The binder covers a patch of its target, a putative Fe-S oxidoreductase from Desulfotignum phosphitoxidans, where a helix near the end of the chain lies beside several loops. The binder is a 123-residue nanobody, numbered sequentially along its chain rather than by an antibody scheme. Every structure and binding outcome here is a computed estimate, and none has been measured.

Target sequence: MALPLRKEPVKPGPCMKCGACCAFYSVALQDTDDDRGVPLDLIKGDRISGWFMKGTQAMSPRCAALEGAVGTRVTCAIYMARPGVCRDFPRSWENGRENPLCDRARMVYGLQPFSSH

Starting nanobody: QVQLVESGGGLVQAGGSLRLSCAASGSIGFILLQGWYRQAPGKERELVAAINSRGQTVYADSVKGRFTISRDNAKNTVYLQMNSLKPEDTAVYYCNFDLLNLEGGYPIYESYWGKGTPVTVSS

Folding the sequences together gives this model.
């Protein structure tokens, strides 16, 4: 019996034209991620060093789940299963507050910080 | 350790110009991003301008066309040319370097800030 294929509906948003943080920061998996279904072939690490999304612990980081070109059009191949740190990371002004980590990653890629408006 | 020293601030009349400089000393690794921020009394610190390792620049909307960020990589120095100054530009200006350094063979991402240089624009 084959499991049903699930297509995640993709709603366009500012991060779909960005991807900077997925290509700048380390993405560590937390204990609360154990049941999210992150594909094992996209994870790297061990019990001692901890577990990370592949590609996010390199000198030129880029999450292995990130598809597309930073700054133009990107998608996360595992959006519905993405780690908690990704779910909990607001873009700047998403919650009415600046997120300097979002702004920093964008500026490293030559992108203007998101505006408050 | 890296130390940042700003210079070039002061008192200037509206419509005037100032050029801020920020020089880094110490063991500089790879410069990822250099920026200027400002904070006016009673307000939050805000981005003014930034320049990345590829020379790409961003500006706050309030300063576009009047301010220019530039750098001299040989001197590890970033500049802010401020033209057509307005009283609303009055603030303490801070420089910021985001660096990639190596410690024990591992890349370490570090952010350094200057102590700030006051700019006062009189009407």
């Amino acid at each position: 019996m084959a499991l049903p294929l699930r297509k995640e509906p993709v709603k366009p948003g500012p991060c779909m034209k960005c991807g900077a943080c997925c290509a700048f920061y380390s993405v560590a998996l937390q204990d609360t991620d154990d049941d999210r279904g992150v594909p094992l072939d996209l994870i790297k690490g061990d019990r001692i060093s901890g577990w990370f999304m592949k590609g996010t612990q390199a000198m030129s980081p880029r999450c292995a789940a990130l598809e597309g070109a930073v700054g133009t059009r990107v998608t996360c191949a595992i959006y519905m299963a993405r780690p908690g740190v990704c779910r909990d990371f607001p873009r700047s002004w998403e919650n009415g507050r600046e997120n300097p980590l979002c702004d920093r990653a964008r500026m490293v890629y030559g992108l203007q910080p998101f505006s408050s408006h | 350790q890296v130390q940042l020293v700003e210079s070039g601030g002061g008192l200037v009349q509206a419509g005037g110009s100032l050029r801020l400089s920020c020089a880094a000393s110490g063991s500089i690794g790879f410069i990822l991003l250099q920026g200027w921020y400002r904070q006016a009394p009673g307000k939050e610190r805000e981005l003014v301008a930034a320049i990345n390792s590829r020379g790409q620049t961003v500006y706050a909307d309030s300063v576009k066309g009047r301010f220019t960020i530039s750098r001299d990589n040989a001197k590890n120095t970033v500049y802010l040319q401020m033209n057509s100054l307005k009283p609303e530009d009055t603030a303490v200006y801070y420089c910021n370097f985001d660096l990639l350094n190596l410690e024990g063979g591992y890349p370490i991402y570090e952010s350094y800030w200057g102590k700030g240089t006051p700019v006062t624009v009189s009407s």

Each trial mutates the best nanobody so far, called the template, and is compared with it. Mutated residues always belong to the binder.

Trial 1 combines Gln56→Arg in CDR2 with Leu100→Ser in CDR3. Gln56 rests on target Gly110, and Leu100 on target Met59. Claim: this variant is a better binder than the template. Agree or disagree?

Prediction: Disagree; it is about equal, and the template stays. Both new side chains only graze their partners, and binder Asn52 loses its hydrogen bond to the backbone of target Met107. These losses do not explain the even result.

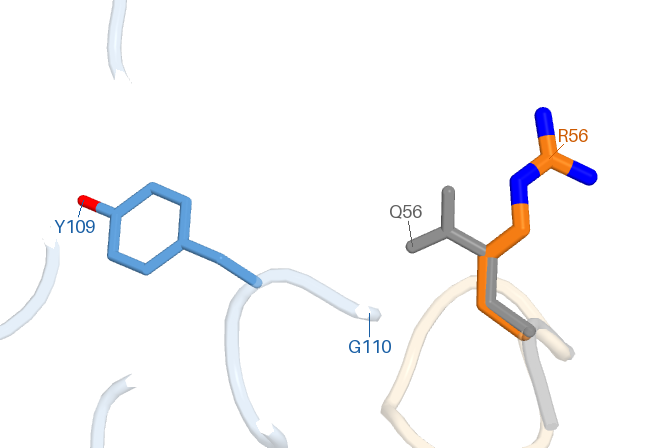
Gln56→Arg beside target Tyr109 and Gly110, with the old side chain gray, the new one orange and the target blue. Only one of the repeated predictions is pictured each time, with dashes for its possible hydrogen bonds; the text counts only contacts that most of the models share.

Trial 2 makes Val58→Tyr in CDR2 and Asp98→Gln in CDR3. Val58 lies against target Met107 and Gln112, while Asp98 forms a salt bridge with target Arg104. Do these mutations reduce the binder's affinity?

Prediction: Yes, affinity seems to decrease, so neither is kept. The variant cannot be placed reliably on the target. Tyrosine may crowd the valine's space, but the two effects cannot be separated.

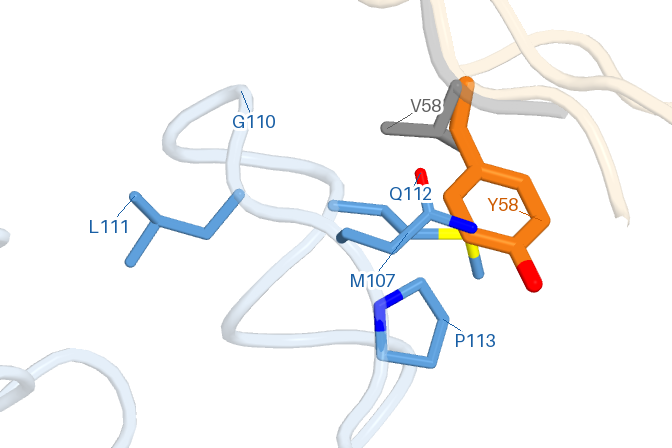
Val58→Tyr, overlaid on the template's pose, near target Met107 and Gln112.

Trial 3 pairs Tyr59→Lys in CDR2 with Tyr109→Asn in CDR3. The backbone of Tyr59 hydrogen-bonds to target Gln112, and binder Tyr109 brushes target Ala58, Pro61 and Arg104. Is binding tightened or loosened?

Prediction: Seemingly neither, and the template stands. Lys59 keeps the hydrogen bond, which uses main-chain atoms and so needs no particular side chain. Asn109 skims target Phe24 and Tyr25, trading one set of light contacts for another.

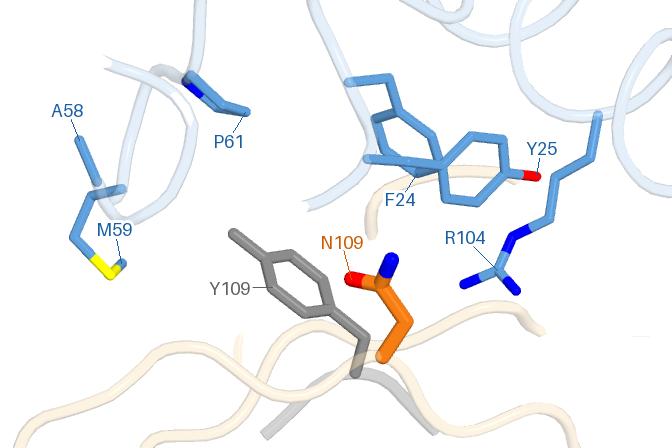
Tyr109→Asn among target Phe24, Tyr25, Ala58, Pro61 and Arg104.

Trial 4 brings Leu33→Ala in CDR1 and Pro107→Phe in CDR3. Leu33 sits against target Met107, and Pro107 against target Met59. Does this improve complementarity at the interface?

Prediction: No, binding worsens sharply, and both are dropped. No dependable arrangement of the complex emerges. Alanine may leave a gap beside the target's hydrophobic methionine, although the phenylalanine could also contribute.

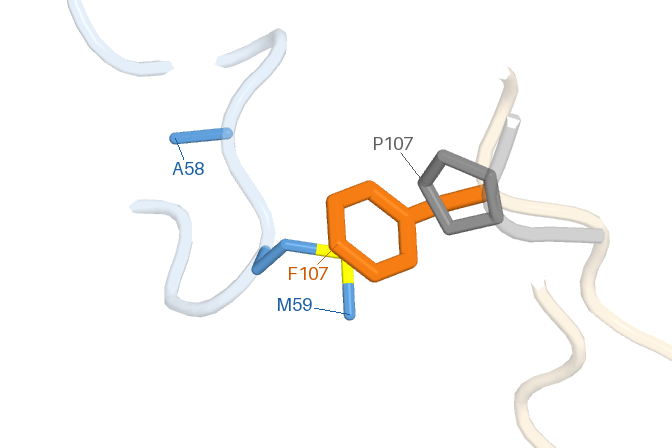
Pro107→Phe, overlaid on the template's pose, beside target Ala58 and Met59.

Trial 5 makes Arg54→Asp in CDR2 and Pro107→Met. Arg54 lightly touches target Val108, Tyr109 and Gly110, while Pro107 leans on target Met59. Is this likely to hurt the interaction?

Prediction: Yes, it likely hurts, and the template is retained. The variant's position on the target is uncertain. One mutation reverses a charge and the other frees the loop's backbone, and the contacts cannot tell us which matters.

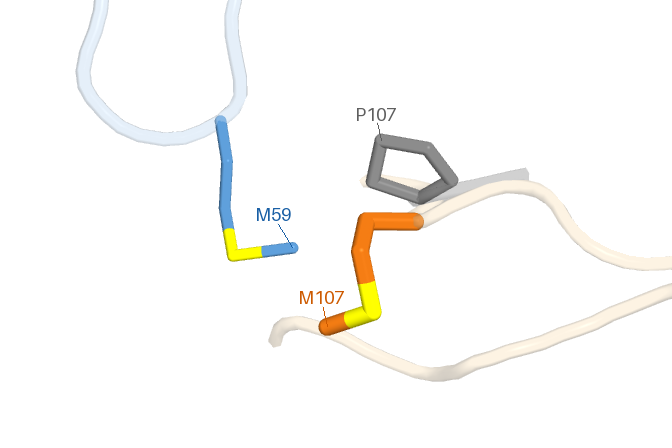
Pro107→Met next to target Met59.

Trial 6 combines Leu33→Val with Tyr109→Phe. Leu33 meets target Met107, and binder Tyr109 just reaches target Ala58, Pro61 and Arg104. Claim: this variant binds better than the template. Agree or disagree?

Prediction: Disagree; it binds far worse and is discarded. There is no trustworthy complex to inspect. Since position 109 has already accepted asparagine, suspicion falls on valine, which is hydrophobic but may lack leucine's reach.

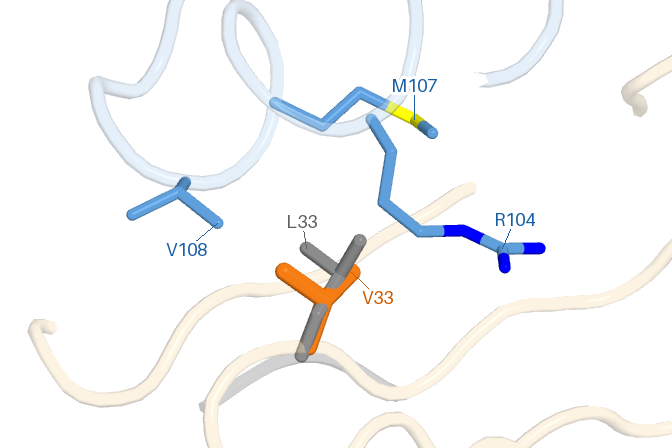
Leu33→Val facing target Arg104, Met107 and Val108.

Trial 7 introduces Leu33→His and Tyr59→Phe. Leu33 contacts Met107 on the target's helix, and Tyr59 bonds through its backbone to target Gln112. Does affinity fall?

Prediction: Yes, it seems to fall steeply, so the template stays. The binder finds no well-defined placement. Phenylalanine can offer the same backbone bond, making the polar histidine ring beside a methionine the likelier problem.

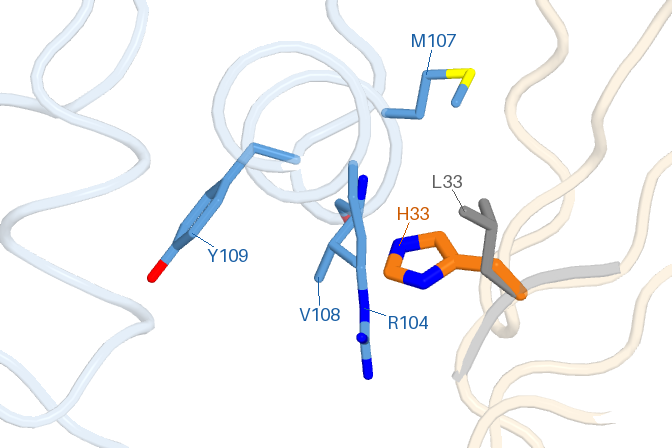
Leu33→His, overlaid on the template's pose, near target Arg104, Met107 and Val108.

Trial 8 makes only Tyr109→Leu, replacing the binder ring that grazes target Ala58, Pro61 and Arg104. Does binding tighten or loosen?

Prediction: Apparently neither, and the mutation is not adopted. Leu109 settles against target Phe24. Leucine suits an aromatic neighbor, but the new contact may simply offset the light ones it replaces.

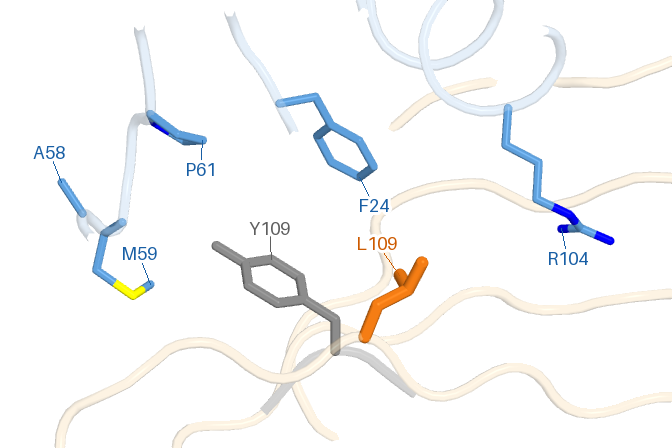
Tyr109→Leu with target Phe24, Ala58, Pro61 and Arg104.

Trial 9 pairs Leu32→Glu in CDR1 with Asn52→Met in CDR2. Leu32 lies on target Phe24. Asn52 hydrogen-bonds to the backbone of target Met107 and Val108 and nestles against that valine. Do the surfaces fit better?

Prediction: No, binding worsens greatly, and neither is kept. The complex is too uncertain to read. Either mutation could be responsible: glutamate puts a charge against a nonpolar ring, and methionine lacks the amide that bonds to the end of the helix.

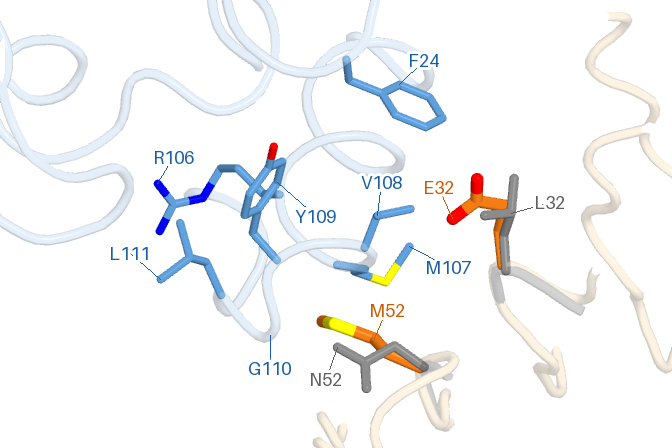
Asn52→Met and Leu32→Glu, overlaid on the template's pose, near target Phe24, Met107 and Val108.

Trial 10 makes Arg54→Val and Val58→Tyr. Arg54 skirts target Val108, Tyr109 and Gly110, and Val58 fits against target Met107 and Gln112. Should we expect harm to the interaction?

Prediction: Yes, it probably suffers, and the template remains. No reliable binding orientation appears. Both variants carrying Tyr58 have fared worse, consistent with limited room, but so have both that replace Arg54.

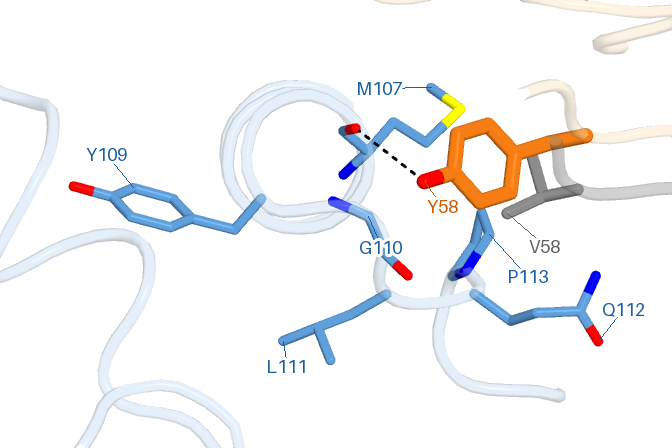
Val58→Tyr beside target Met107, Gly110 and Gln112.

Trial 11 combines Leu33→Phe and Asp98→Ile. Leu33 presses on target Met107, and Asp98 pairs with the charge of target Arg104. Claim: this variant outbinds the template. Agree or disagree?

Prediction: Disagree; it binds much worse and is set aside. Its placement is unresolved. With smaller, polar and now larger replacements all accompanying large losses, position 33 may need leucine's particular shape. This pair cannot reveal what Ile98 does alone.

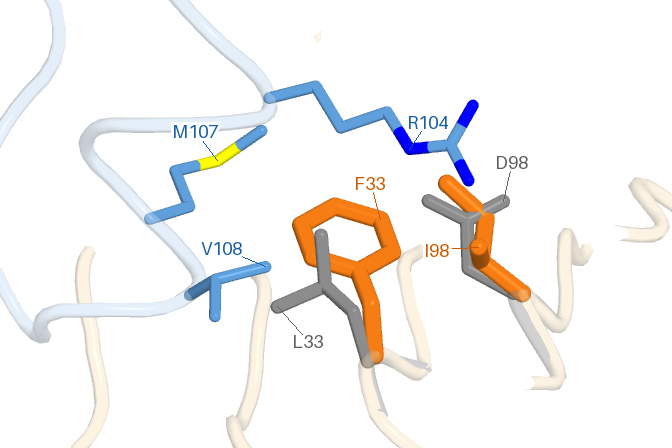
Leu33→Phe and Asp98→Ile, overlaid on the template's pose, facing target Arg104, Met107 and Val108.

Trial 12 makes Leu32→Val and Asn52→Leu. Leu32 contacts target Phe24, and Asn52 bonds to the backbone of target Met107 and Val108. Do these mutations lower affinity?

Prediction: Yes, affinity appears to drop heavily, so both are rejected. The variant has no convincing position on the target. Leucine is roughly asparagine's size, but its side chain cannot hydrogen-bond, and the shorter valine may also fall short of target Phe24.

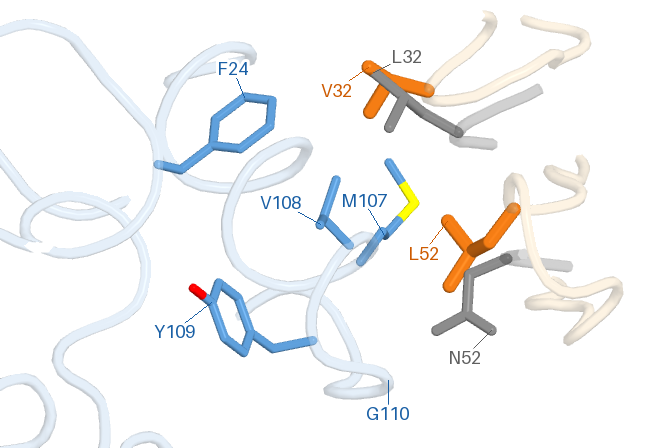
Asn52→Leu and Leu32→Val with target Phe24, Met107 and Val108.

Trial 13 brings Leu33→Gln and Tyr59→Thr. Leu33 rests against target Met107, and the Tyr59 backbone holds target Gln112. Is binding tighter or looser?

Prediction: Much looser, by the look of it, and the template stands. How the partners would meet is unclear. Position 59 has tolerated lysine, so a polar amide in place of Leu33 is the more plausible cause.

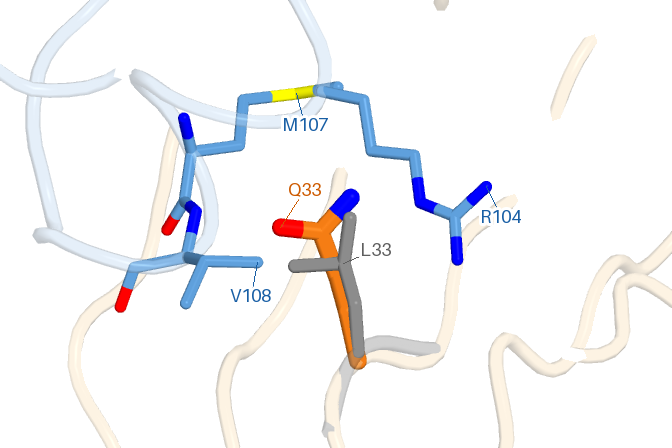
Leu33→Gln, overlaid on the template's pose, near target Arg104, Met107 and Val108.

Trial 14 pairs Asn52→Leu with Val58→Pro. Asn52 hydrogen-bonds to the target's main chain at Met107 and Val108, and Val58 touches target Met107 and Gln112. Does complementarity improve?

Prediction: No, binding is far poorer, and neither is carried forward. No credible complex results. The asparagine's hydrogen bonds are again impossible, and proline may distort the binder strand that runs past target Gln112.

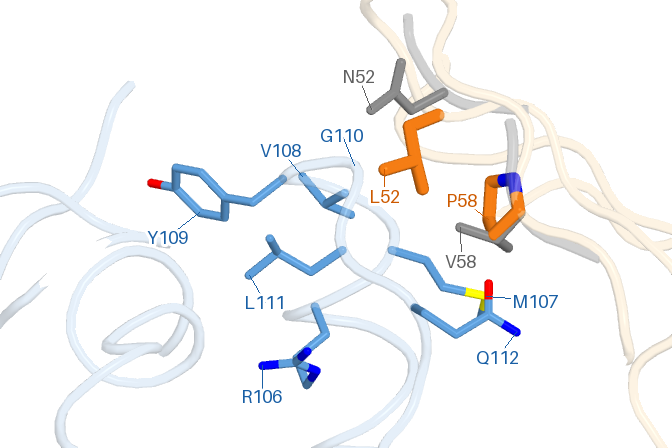
Asn52→Leu and Val58→Pro, overlaid on the template's pose, beside target Met107, Val108 and Gln112.

Trial 15 makes Leu100→Arg and Tyr106→Ile, both in CDR3. Leu100 lies against target Met59, while Tyr106 has no consistent target contact. Is the interaction likely to suffer?

Prediction: No, the mutations should actually help, and this variant becomes the template. Arg100 hydrogen-bonds to the backbone of target Phe24 and Met59 and lies along both residues and Pro61. Ile106 brushes target Ser49 and Gln57. Elsewhere, binder Leu33 gains contact with target Arg104, binder Ala50 with target Met107, and binder Tyr109 with target Tyr25. Arginine's long stem and hydrogen-bonding tip plausibly bridge two parts of the target, though neither mutation is tested alone.

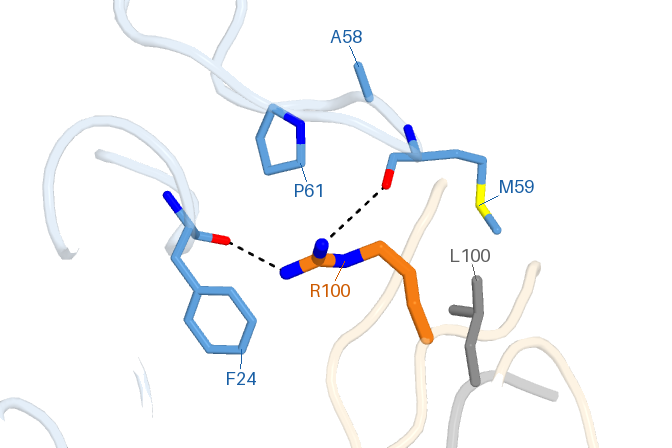
Leu100→Arg among target Phe24, Ala58, Met59 and Pro61.

Trial 16 adds Pro107→Trp and Tyr109→Leu. In the new template, Pro107 contacts target Gln57, Ala58 and Met59, and binder Tyr109 contacts target Phe24 and Tyr25. Claim: this variant is the better binder. Agree or disagree?

Prediction: Agree, it binds better, and both mutations join the template. Trp107 keeps proline's partners and adds a hydrogen bond from its backbone to target Gln57, while Leu109 keeps both aromatic neighbors. Binder Phe30 now meets target Met59 as binder Leu102 leaves it, and Ile106 settles against target Ser49 and Phe52. Tryptophan's broad ring may cover this loop well, but the credit belongs to the pair, as Leu109 was neutral alone only on an earlier template.

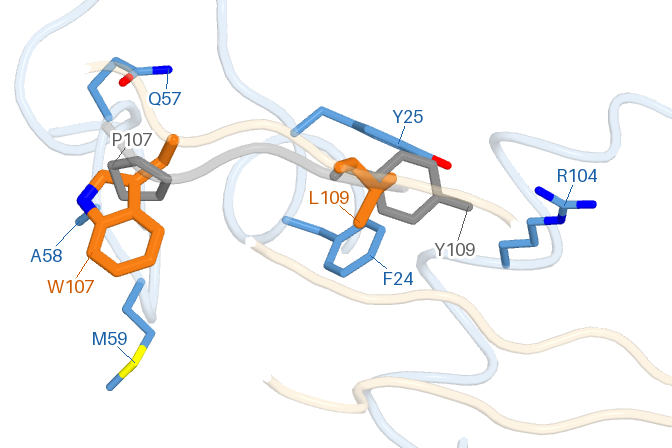
Pro107→Trp and Tyr109→Leu with target Phe24, Tyr25, Gln57, Ala58 and Met59.

Trial 17 makes Asp98→Ile alone, replacing the aspartate that forms a salt bridge with target Arg104. Does this reduce affinity?

Prediction: No, affinity seems to increase, and Ile98 enters the template. Isoleucine lies against target Arg104, while binder Ser111 loses its hydrogen bond to that arginine and Ile106 leaves target Phe52. Arginine's stem is nonpolar, and covering it may be worth more than a charge pair that requires shedding water. The loss in trial 11 now points more toward Phe33, although the template differed.

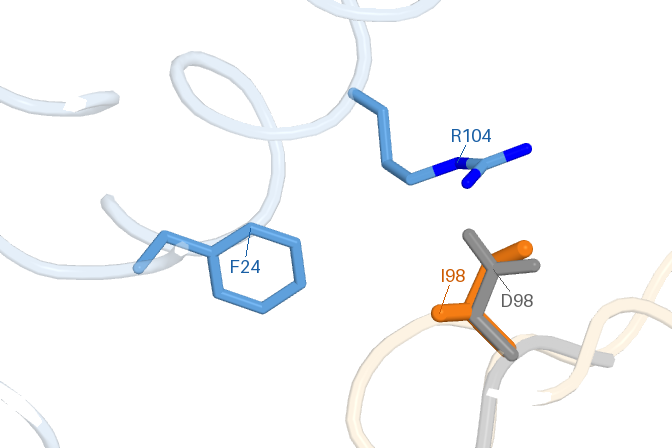
Asp98→Ile beside target Phe24 and Arg104.

Trial 18 makes Ser111→Asp in CDR3, where the serine now only grazes target Arg104. Is binding tightened or loosened?

Prediction: Seemingly neither, so Ser111 stays. Asp111 does form a salt bridge with target Arg104. The attraction perhaps only repays the cost of drawing both charges away from water.

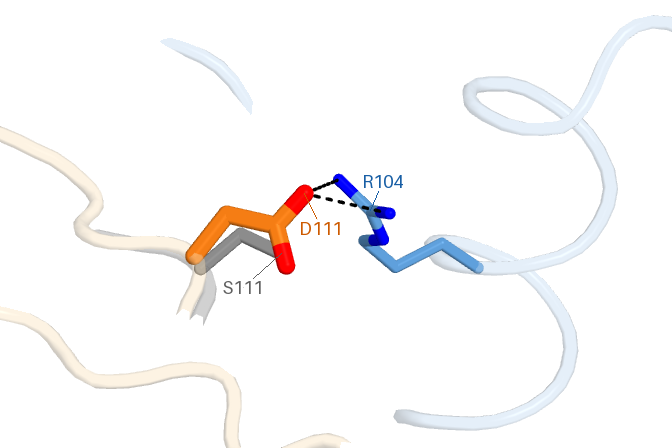
Ser111→Asp next to target Arg104.

Trial 19 combines Leu109→Lys and Ser111→Thr. Leu109 sits against target Phe24 and Tyr25, and Ser111 lightly touches target Arg104. Does this make a more complementary interface?

Prediction: No, binding worsens markedly, and the template is unchanged. Lys109 keeps both neighbors and hydrogen-bonds to the backbone of target Phe24, while Thr111 makes only glancing contact with target Arg104. However, binder Leu33 loses target Arg104, Arg100 no longer lies against target Phe24, and Asn52 loses its bond to target Met107. A positive charge near binder Arg100 and target Arg104 may unsettle the interface, though threonine's share is unknown.

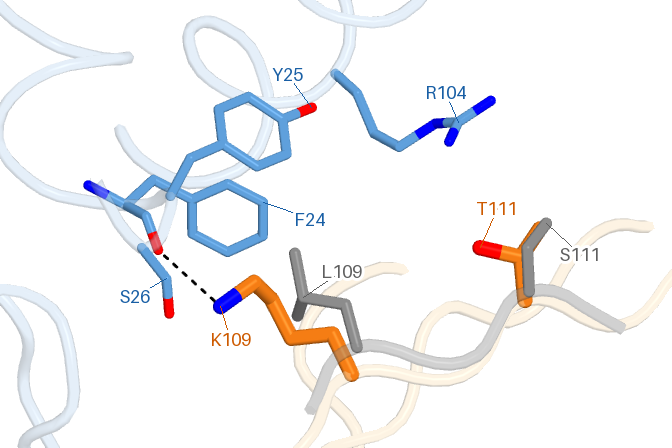
Leu109→Lys and Ser111→Thr near target Phe24, Tyr25, Ser26 and Arg104.

The best design overall comes from trial 17 and carries Asp98→Ile, Leu100→Arg, Tyr106→Ile, Pro107→Trp and Tyr109→Leu, all in CDR3. It is predicted to bind far better than the starting nanobody, with moderate confidence in the modelled interface.

Final nanobody: QVQLVESGGGLVQAGGSLRLSCAASGSIGFILLQGWYRQAPGKERELVAAINSRGQTVYADSVKGRFTISRDNAKNTVYLQMNSLKPEDTAVYYCNFILRNLEGGIWILESYWGKGTPVTVSS

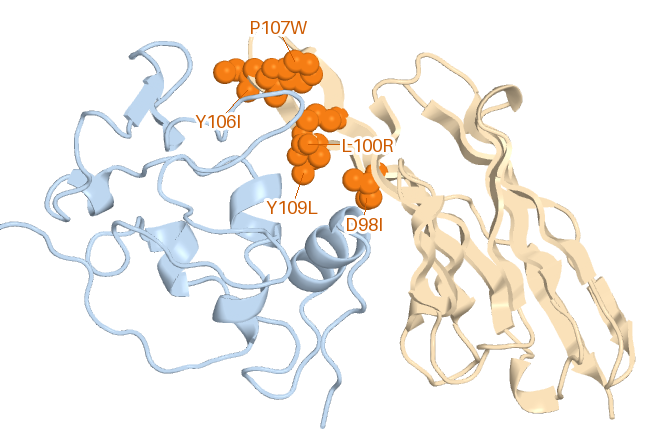
The whole final complex, with the target pale blue, the binder pale orange and side chains that differ from the start as orange spheres.

So what does this target want from a binder? Along its helix, the predictions favor nonpolar cover for Met107, supplied by binder Leu33, Leu47, Ala50 and Val58, with Asn52 hydrogen-bonding to the helix backbone. They favor isoleucine over aspartate at binder position 98, against target Arg104, while a salt bridge from position 111 brings no clear gain. Binder position 59 appears to contribute mainly through its backbone.

Around target Phe24, Tyr25 and the Gln57 to Pro61 loop, the predictions favor a long hydrogen-bond donor, Arg100, together with hydrophobic side chains at binder positions 30, 32, 106, 107 and 109, including a broad tryptophan at 107. They discourage replacing Leu33 above all, and also changing Leu32, Asn52, Arg54 or Val58, or placing lysine at 109, although each of these warnings rests on paired mutations.